The target is bis(5'-nucleosyl)-tetraphosphatase [asymmetrical], a Nudix-family enzyme that cleaves dinucleoside tetraphosphates. The site is a surface of β-strands and adjoining loops, which a 67-residue minibinder meets with its helices and a short strand.

Target sequence: METSAGVVLVNFGSVLLLQHPGGGHWDFPKGHIEEGESYEESALRELSEESGISDARIIDGFRERTEYTYTRKGRERNKQVFWFIAQTEVMSVTLSHEHEQYAWLEWDAADERLTHEGPRRVLRAAQTWLNEHNLS

Starting binder sequence: RARLTEDMTLDEVWRELRRLFLEAPPDSPADRAVWRQQRSPIVTGGSPEAEARARDAIYEILARHLQ

All structures are computed, and every statement about binding rests on a predicted score for the interface, not on a measurement. Each trial applies one or more mutations to the template, meaning the best design so far, and is judged against it.

In the starting model, the binder's first helix lies across target Phe12 and Met91. Its strand and the following loop form main-chain hydrogen bonds, from binder Val43 to target Trp104 and from binder Gly45 to target Tyr102.

The first trial, L10A in the first helix, is predicted to weaken binding severely. Binder Leu10 rests against target Met91, whereas the alanine variant cannot be placed reliably on the target. A single methyl group is probably too short to preserve this hydrophobic contact. The starting design remains the template.

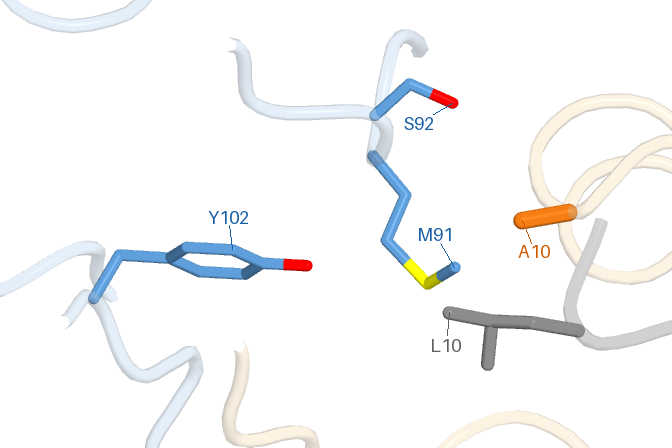
L10A beside target Met91, Ser92 and Tyr102, with the old side chain gray, the new one orange and target residues blue, as in all close-ups. The close-ups each come from a single predicted structure, whose polar contacts are dashed; the description keeps to bonds found in a majority of the models.

Combining R18Y with G45P is expected to reduce affinity sharply. Binder Arg18 lies against target Phe12 and forms a salt bridge with target Glu89, while Gly45 bonds to the backbone of target Tyr102. Tyrosine removes the charge, and proline restricts the backbone and lacks an amide hydrogen. Either change could explain why no dependable complex emerges.

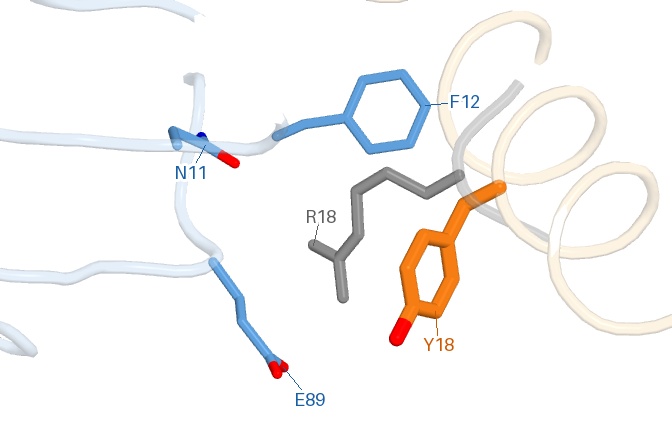
R18Y near target Asn11, Phe12 and Glu89, with the variant superimposed on the template's pose.

In the third helix, E51M is inferior by the score. Binder Glu51 only grazes target Tyr102, yet with methionine the binder's placement becomes uncertain. So marginal a contact does not readily explain the loss.

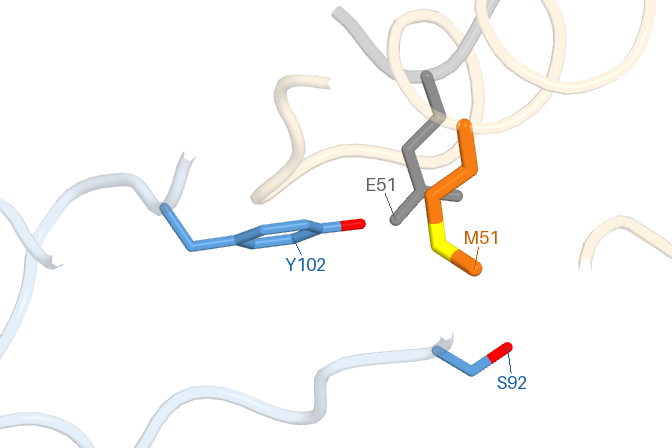
E51M with target Ser92 and Tyr102.

The pair D11N and F21V, both in the first helix, is predicted to be tolerated, leaving the score about level. Binder Asp11 hydrogen-bonds to target Ser92, and Asn11 in its place bonds to the backbone of target Met91. The binder's Val21 touches target Phe12, as Phe21 does. Each position keeps its kind of interaction, which may explain the even result, and the template is unchanged.

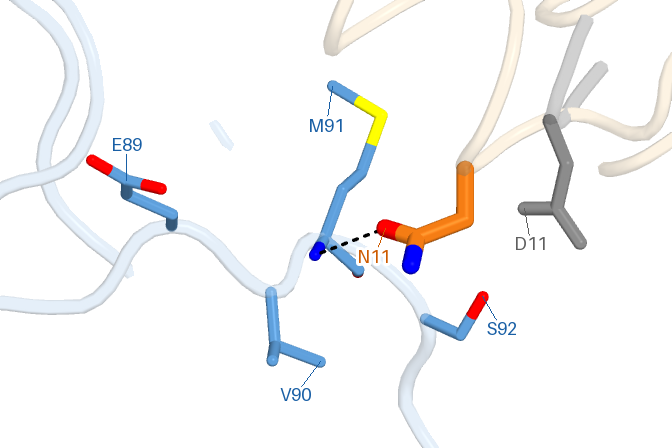
D11N alongside target Glu89, Val90, Met91 and Ser92.

Together, P41I in the strand and E51N in the third helix are predicted to strengthen binding. Binder Pro41 hardly reaches target Ser14 and Trp104, but Ile41 packs against target Met91 and forms a main-chain hydrogen bond with Trp104. Binder Asn51 hydrogen-bonds to target Tyr102 and the backbone of Val93. Replacing proline frees an amide for strand pairing, and asparagine offers a donor and an acceptor at short reach, so either may contribute.

The binder also shifts, and its Gly45 now pairs with target Glu100. Binder Leu10 gains contact with target Ser92, while binder Leu22 and Arg39 engage target Phe12. Binder Leu17, Ile42 and Val43 lose their respective contacts with target Phe12, Leu105 and Met91. Both mutations enter the template.

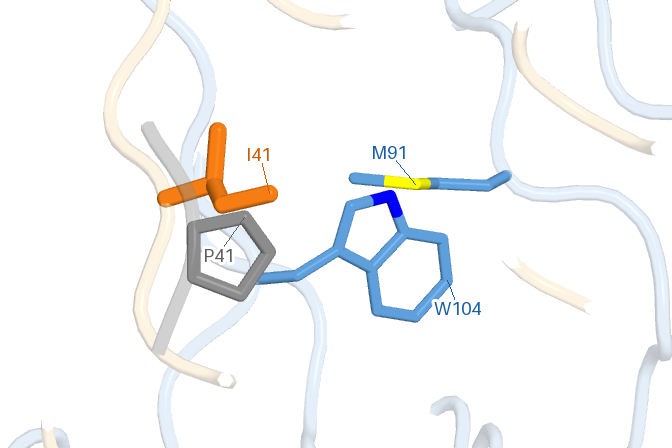
P41I near target Met91 and Trp104, with the old binder superimposed on the new pose.

D11L with G45S is predicted to be highly damaging. In the template, binder Asp11 hydrogen-bonds to target Ser92 and to the backbone of Met91 and Ser92, which a leucine side chain cannot do. Serine may also disturb the loop conformation that lets binder Gly45 pair with target Glu100. The variant has no reliable pose, and the two effects cannot be separated.

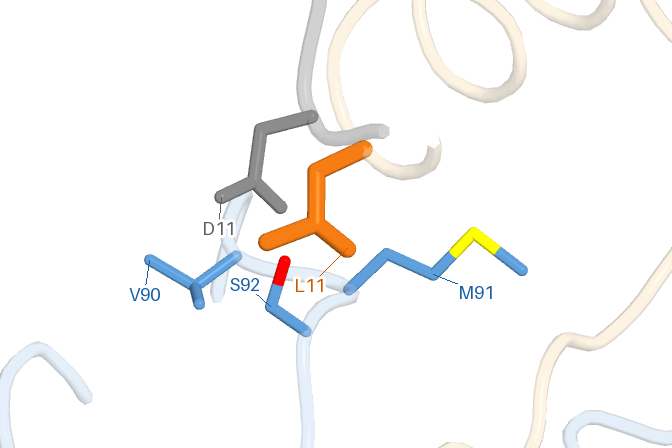
D11L by target Val90, Met91 and Ser92, with the variant overlaid on the template's pose.

The next trial joins W14E to L22I and is expected to hurt considerably. Binder Trp14 hydrogen-bonds to target Asn11 and covers Asn11, Phe12 and Met91, and binder Leu22 also meets Phe12. No convincing arrangement is found for the variant. A carboxylate may be poorly accommodated beside these nonpolar groups, although a β-branched isoleucine in the helix could share the blame.

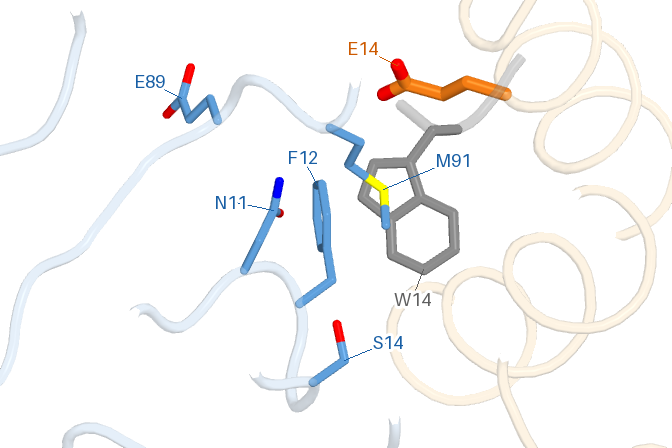
W14E among target Asn11, Phe12, Ser14, Glu89 and Met91.

T44P, late in the strand, is expected to enhance affinity. Binder Thr44 both touches and hydrogen-bonds to target Gln101, and proline keeps only the packing. Binder Gly46 gains a main-chain bond with target Leu95, while binder Arg39 loses its bond to the backbone of target Phe12. The proline ring plausibly steers the following loop toward the target. Pro44 is carried forward.

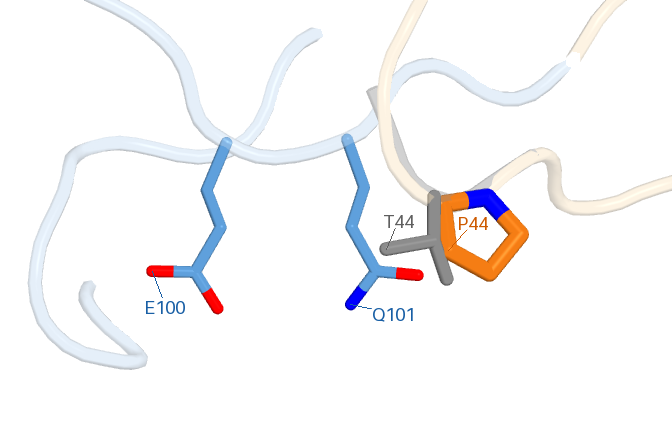
T44P next to target Glu100 and Gln101.

The isomeric exchange I41L is far inferior by the score. Binder Ile41 contacts target Met91 and pairs with the backbone of Trp104, but the leucine variant finds no well-defined position. Since hydrophobicity hardly changes, shape is the likelier cause: β-branching favors an extended backbone, and leucine branches one carbon farther out.

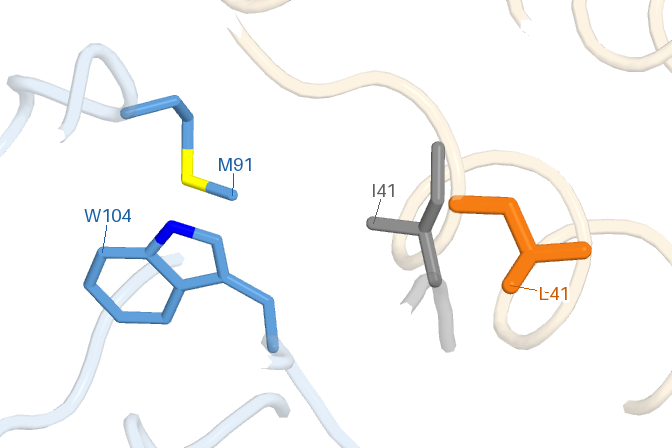
I41L with target Met91 and Trp104.

In the loop after the strand, G45R is predicted to weaken binding greatly. Arginine retains the main-chain bond to target Glu100, and binder Arg39 regains its bond to target Phe12, but the neighboring Gly46 no longer pairs with target Leu95. The loop may need glycine's flexibility to make both of its backbone bonds at once.

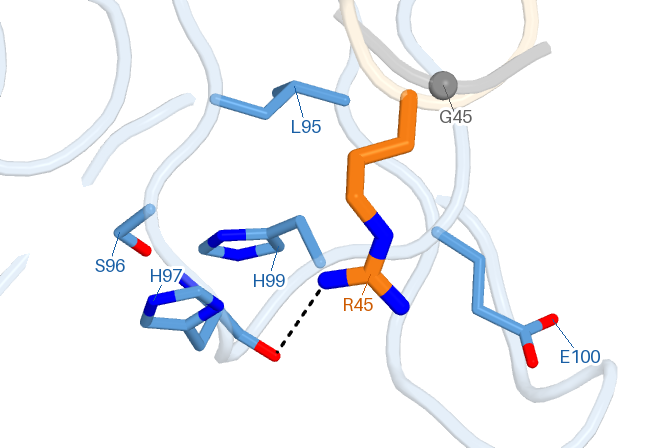
G45R amid target Leu95, Ser96, His97, His99 and Glu100.

W14N combined with I42V is predicted to be advantageous. Binder Asn14 gives up tryptophan's packing against target Asn11 and Phe12, keeps the hydrogen bond to Asn11 and the contact with Met91, and adds a bond to the backbone of target Glu89. Binder Val42 sits on target Trp26 and Ala103, as isoleucine does.

Elsewhere, binder Asp11 and Asn51 gain packing against target Val90 and Ser92, respectively, binder Arg39 bonds to the backbone of target Phe12, and binder Leu10 leaves target Ser92. A small amide may fit the polar groups around position 14 well, but the smaller valine could matter too. The double mutant becomes the template.

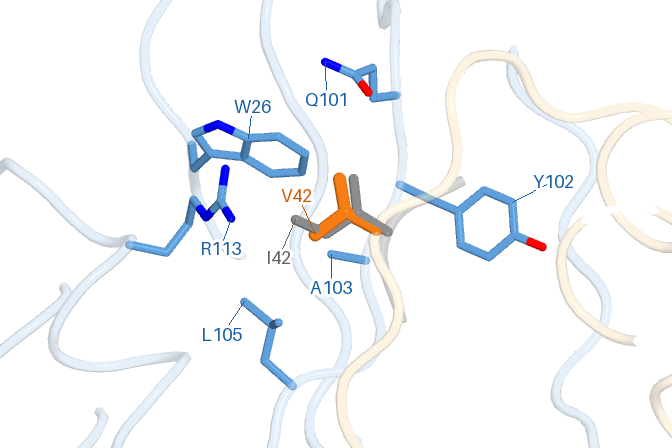
I42V with target Trp26, Ala103 and neighbors including Leu105 and Arg113.

In the second helix, W35F is expected to leave affinity essentially unchanged. Both aromatic side chains lie against target Phe12, suggesting that this contact does not need the full indole ring. The template keeps Trp35.

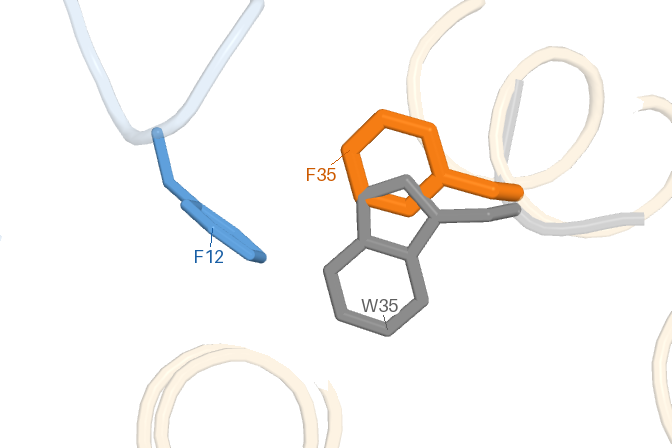
W35F beside target Phe12.

The paired reversions V42I and P44T are predicted to be strongly damaging. Binder Ile42 still meets target Trp26 and Ala103, and Thr44 recovers its hydrogen bond to target Gln101, but the backbone of binder Arg39 loses a bond to target Ser14. The result agrees with the earlier preference for proline at position 44, although the added bulk at position 42 may also count.

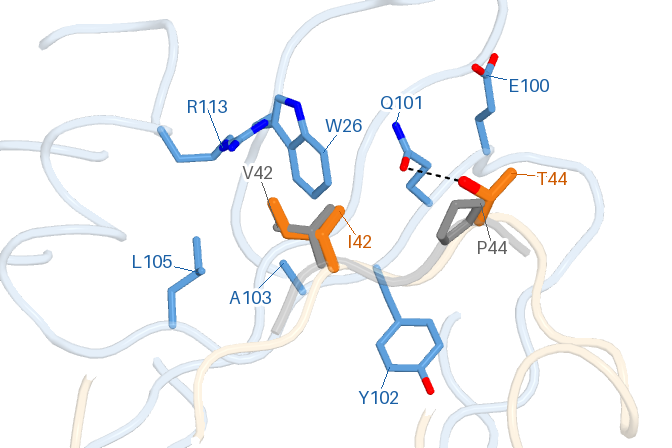
V42I and P44T with target residues including Trp26, Gln101 and Ala103.

A large loss of affinity is expected from I41K. In this template, binder Ile41 contacts the target through its main-chain bond with Trp104. Lysine could in principle make that bond, yet the variant cannot be docked with confidence. As with leucine, the loss of β-branching may unsettle the strand, here with a charge added.

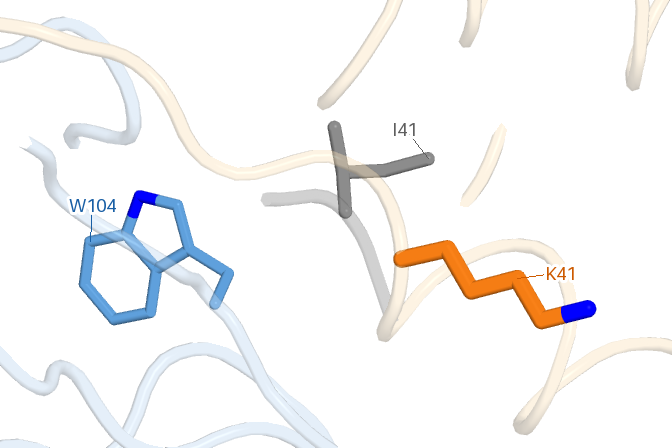
I41K near target Trp104, with the variant placed on the template's pose.

N14W together with N51Q is markedly inferior by the score. Binder Trp14 recovers its earlier packing but lacks the bond to target Glu89. Binder Gln51 only brushes target Ser92, Val93 and Tyr102, losing asparagine's hydrogen bonds, perhaps because the extra methylene displaces the amide. Although binder Ile41 regains target Met91, binder Asp11, Trp35 and Gly46 lose contacts with target Val90, Phe12 and Leu95, respectively. Neither mutation can be blamed alone.

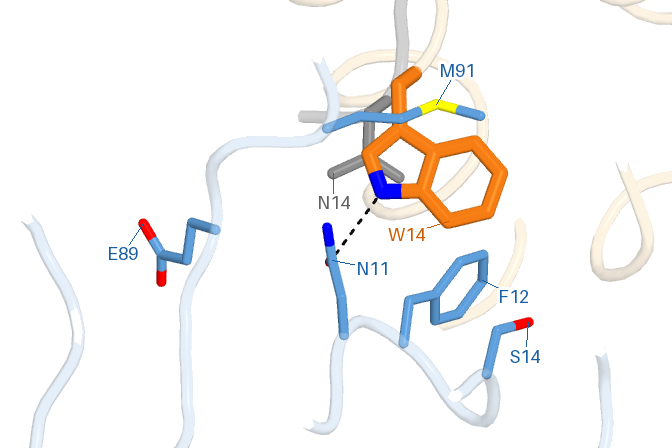
N14W surrounded by target Asn11, Phe12, Ser14, Glu89 and Met91.

Introducing N14Y and F21L into the first helix is expected to hurt badly. Binder Asn14 bonds to target Asn11 and Glu89, and Phe21 leans on target Phe12, whereas the variant yields no trustworthy pose. The earlier tolerance of valine at position 21 points tentatively toward the bulky tyrosine, but that trial has a different template and partner mutation.

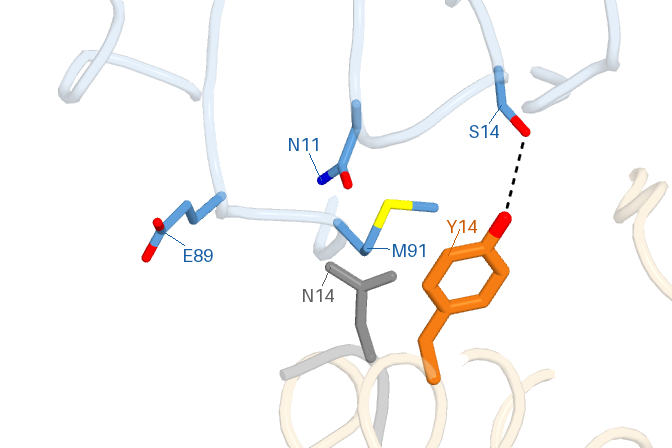
N14Y with target Asn11, Ser14, Glu89 and Met91.

V43M, within the strand, is predicted to weaken binding. Methionine preserves both the main-chain bond and the packing with target Tyr102, but the adjacent binder Pro44 loses contact with target Gln101. A long, flexible side chain may hold the strand less precisely than β-branched valine, which is retained.

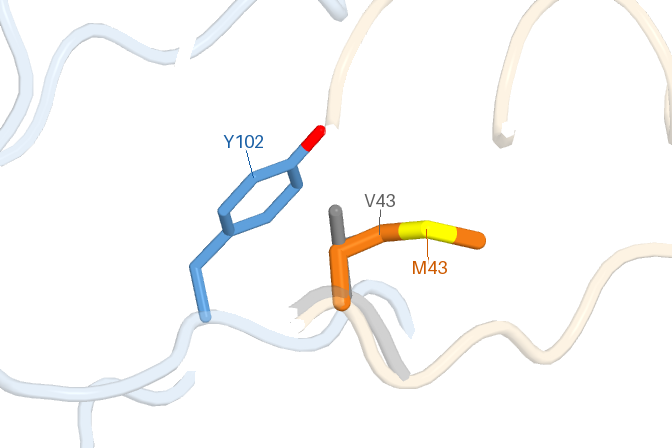
V43M against target Tyr102.

The best design overall is therefore the template established by W14N and I42V, which also carries P41I, T44P and E51N. It is far superior to the starting design by the score, and its interface is predicted with confidence.

Final binder sequence: RARLTEDMTLDEVNRELRRLFLEAPPDSPADRAVWRQQRSIVVPGGSPEANARARDAIYEILARHLQ

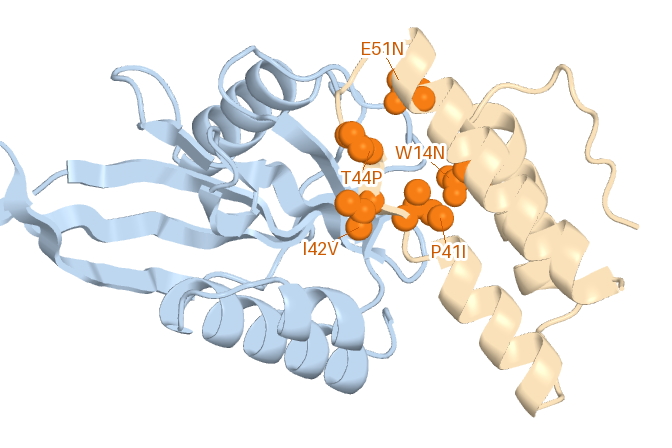
The final complex, with the target pale blue, the binder pale orange and side chains that differ from the start shown as orange spheres.

For this target, the predictions favor a binder that pairs with its backbone: binder Ile41, Val43, Gly45 and Gly46 bond to target Trp104, Tyr102, Glu100 and Leu95, respectively. The preferred strand has β-branched residues at positions 41 to 43, with Val42 over target Trp26 and Ala103, followed by proline at 44 and glycine at 45.

Around the strand, the models favor aliphatic side chains on target Met91, from binder Leu10 and Ile58, and packing around target Phe12, from binder Arg18, Phe21 and Trp35, of which the last two allow some variation. Short polar side chains at binder positions 11, 14 and 51 supply hydrogen bonds to the target loop from Glu89 to Val93, while binder Arg39 bonds to the backbone of target Asn11 and Phe12.

The single mutations argue against alanine at binder position 10, leucine or lysine at 41, methionine at 43 or 51, and arginine at 45. With less certainty, the paired mutations argue against leucine at 11, glutamate or tyrosine at 14, tyrosine at 18, proline or serine at 45, and glutamine at 51. On the whole, the predictions favor compact polar groups and a well-shaped strand over added bulk.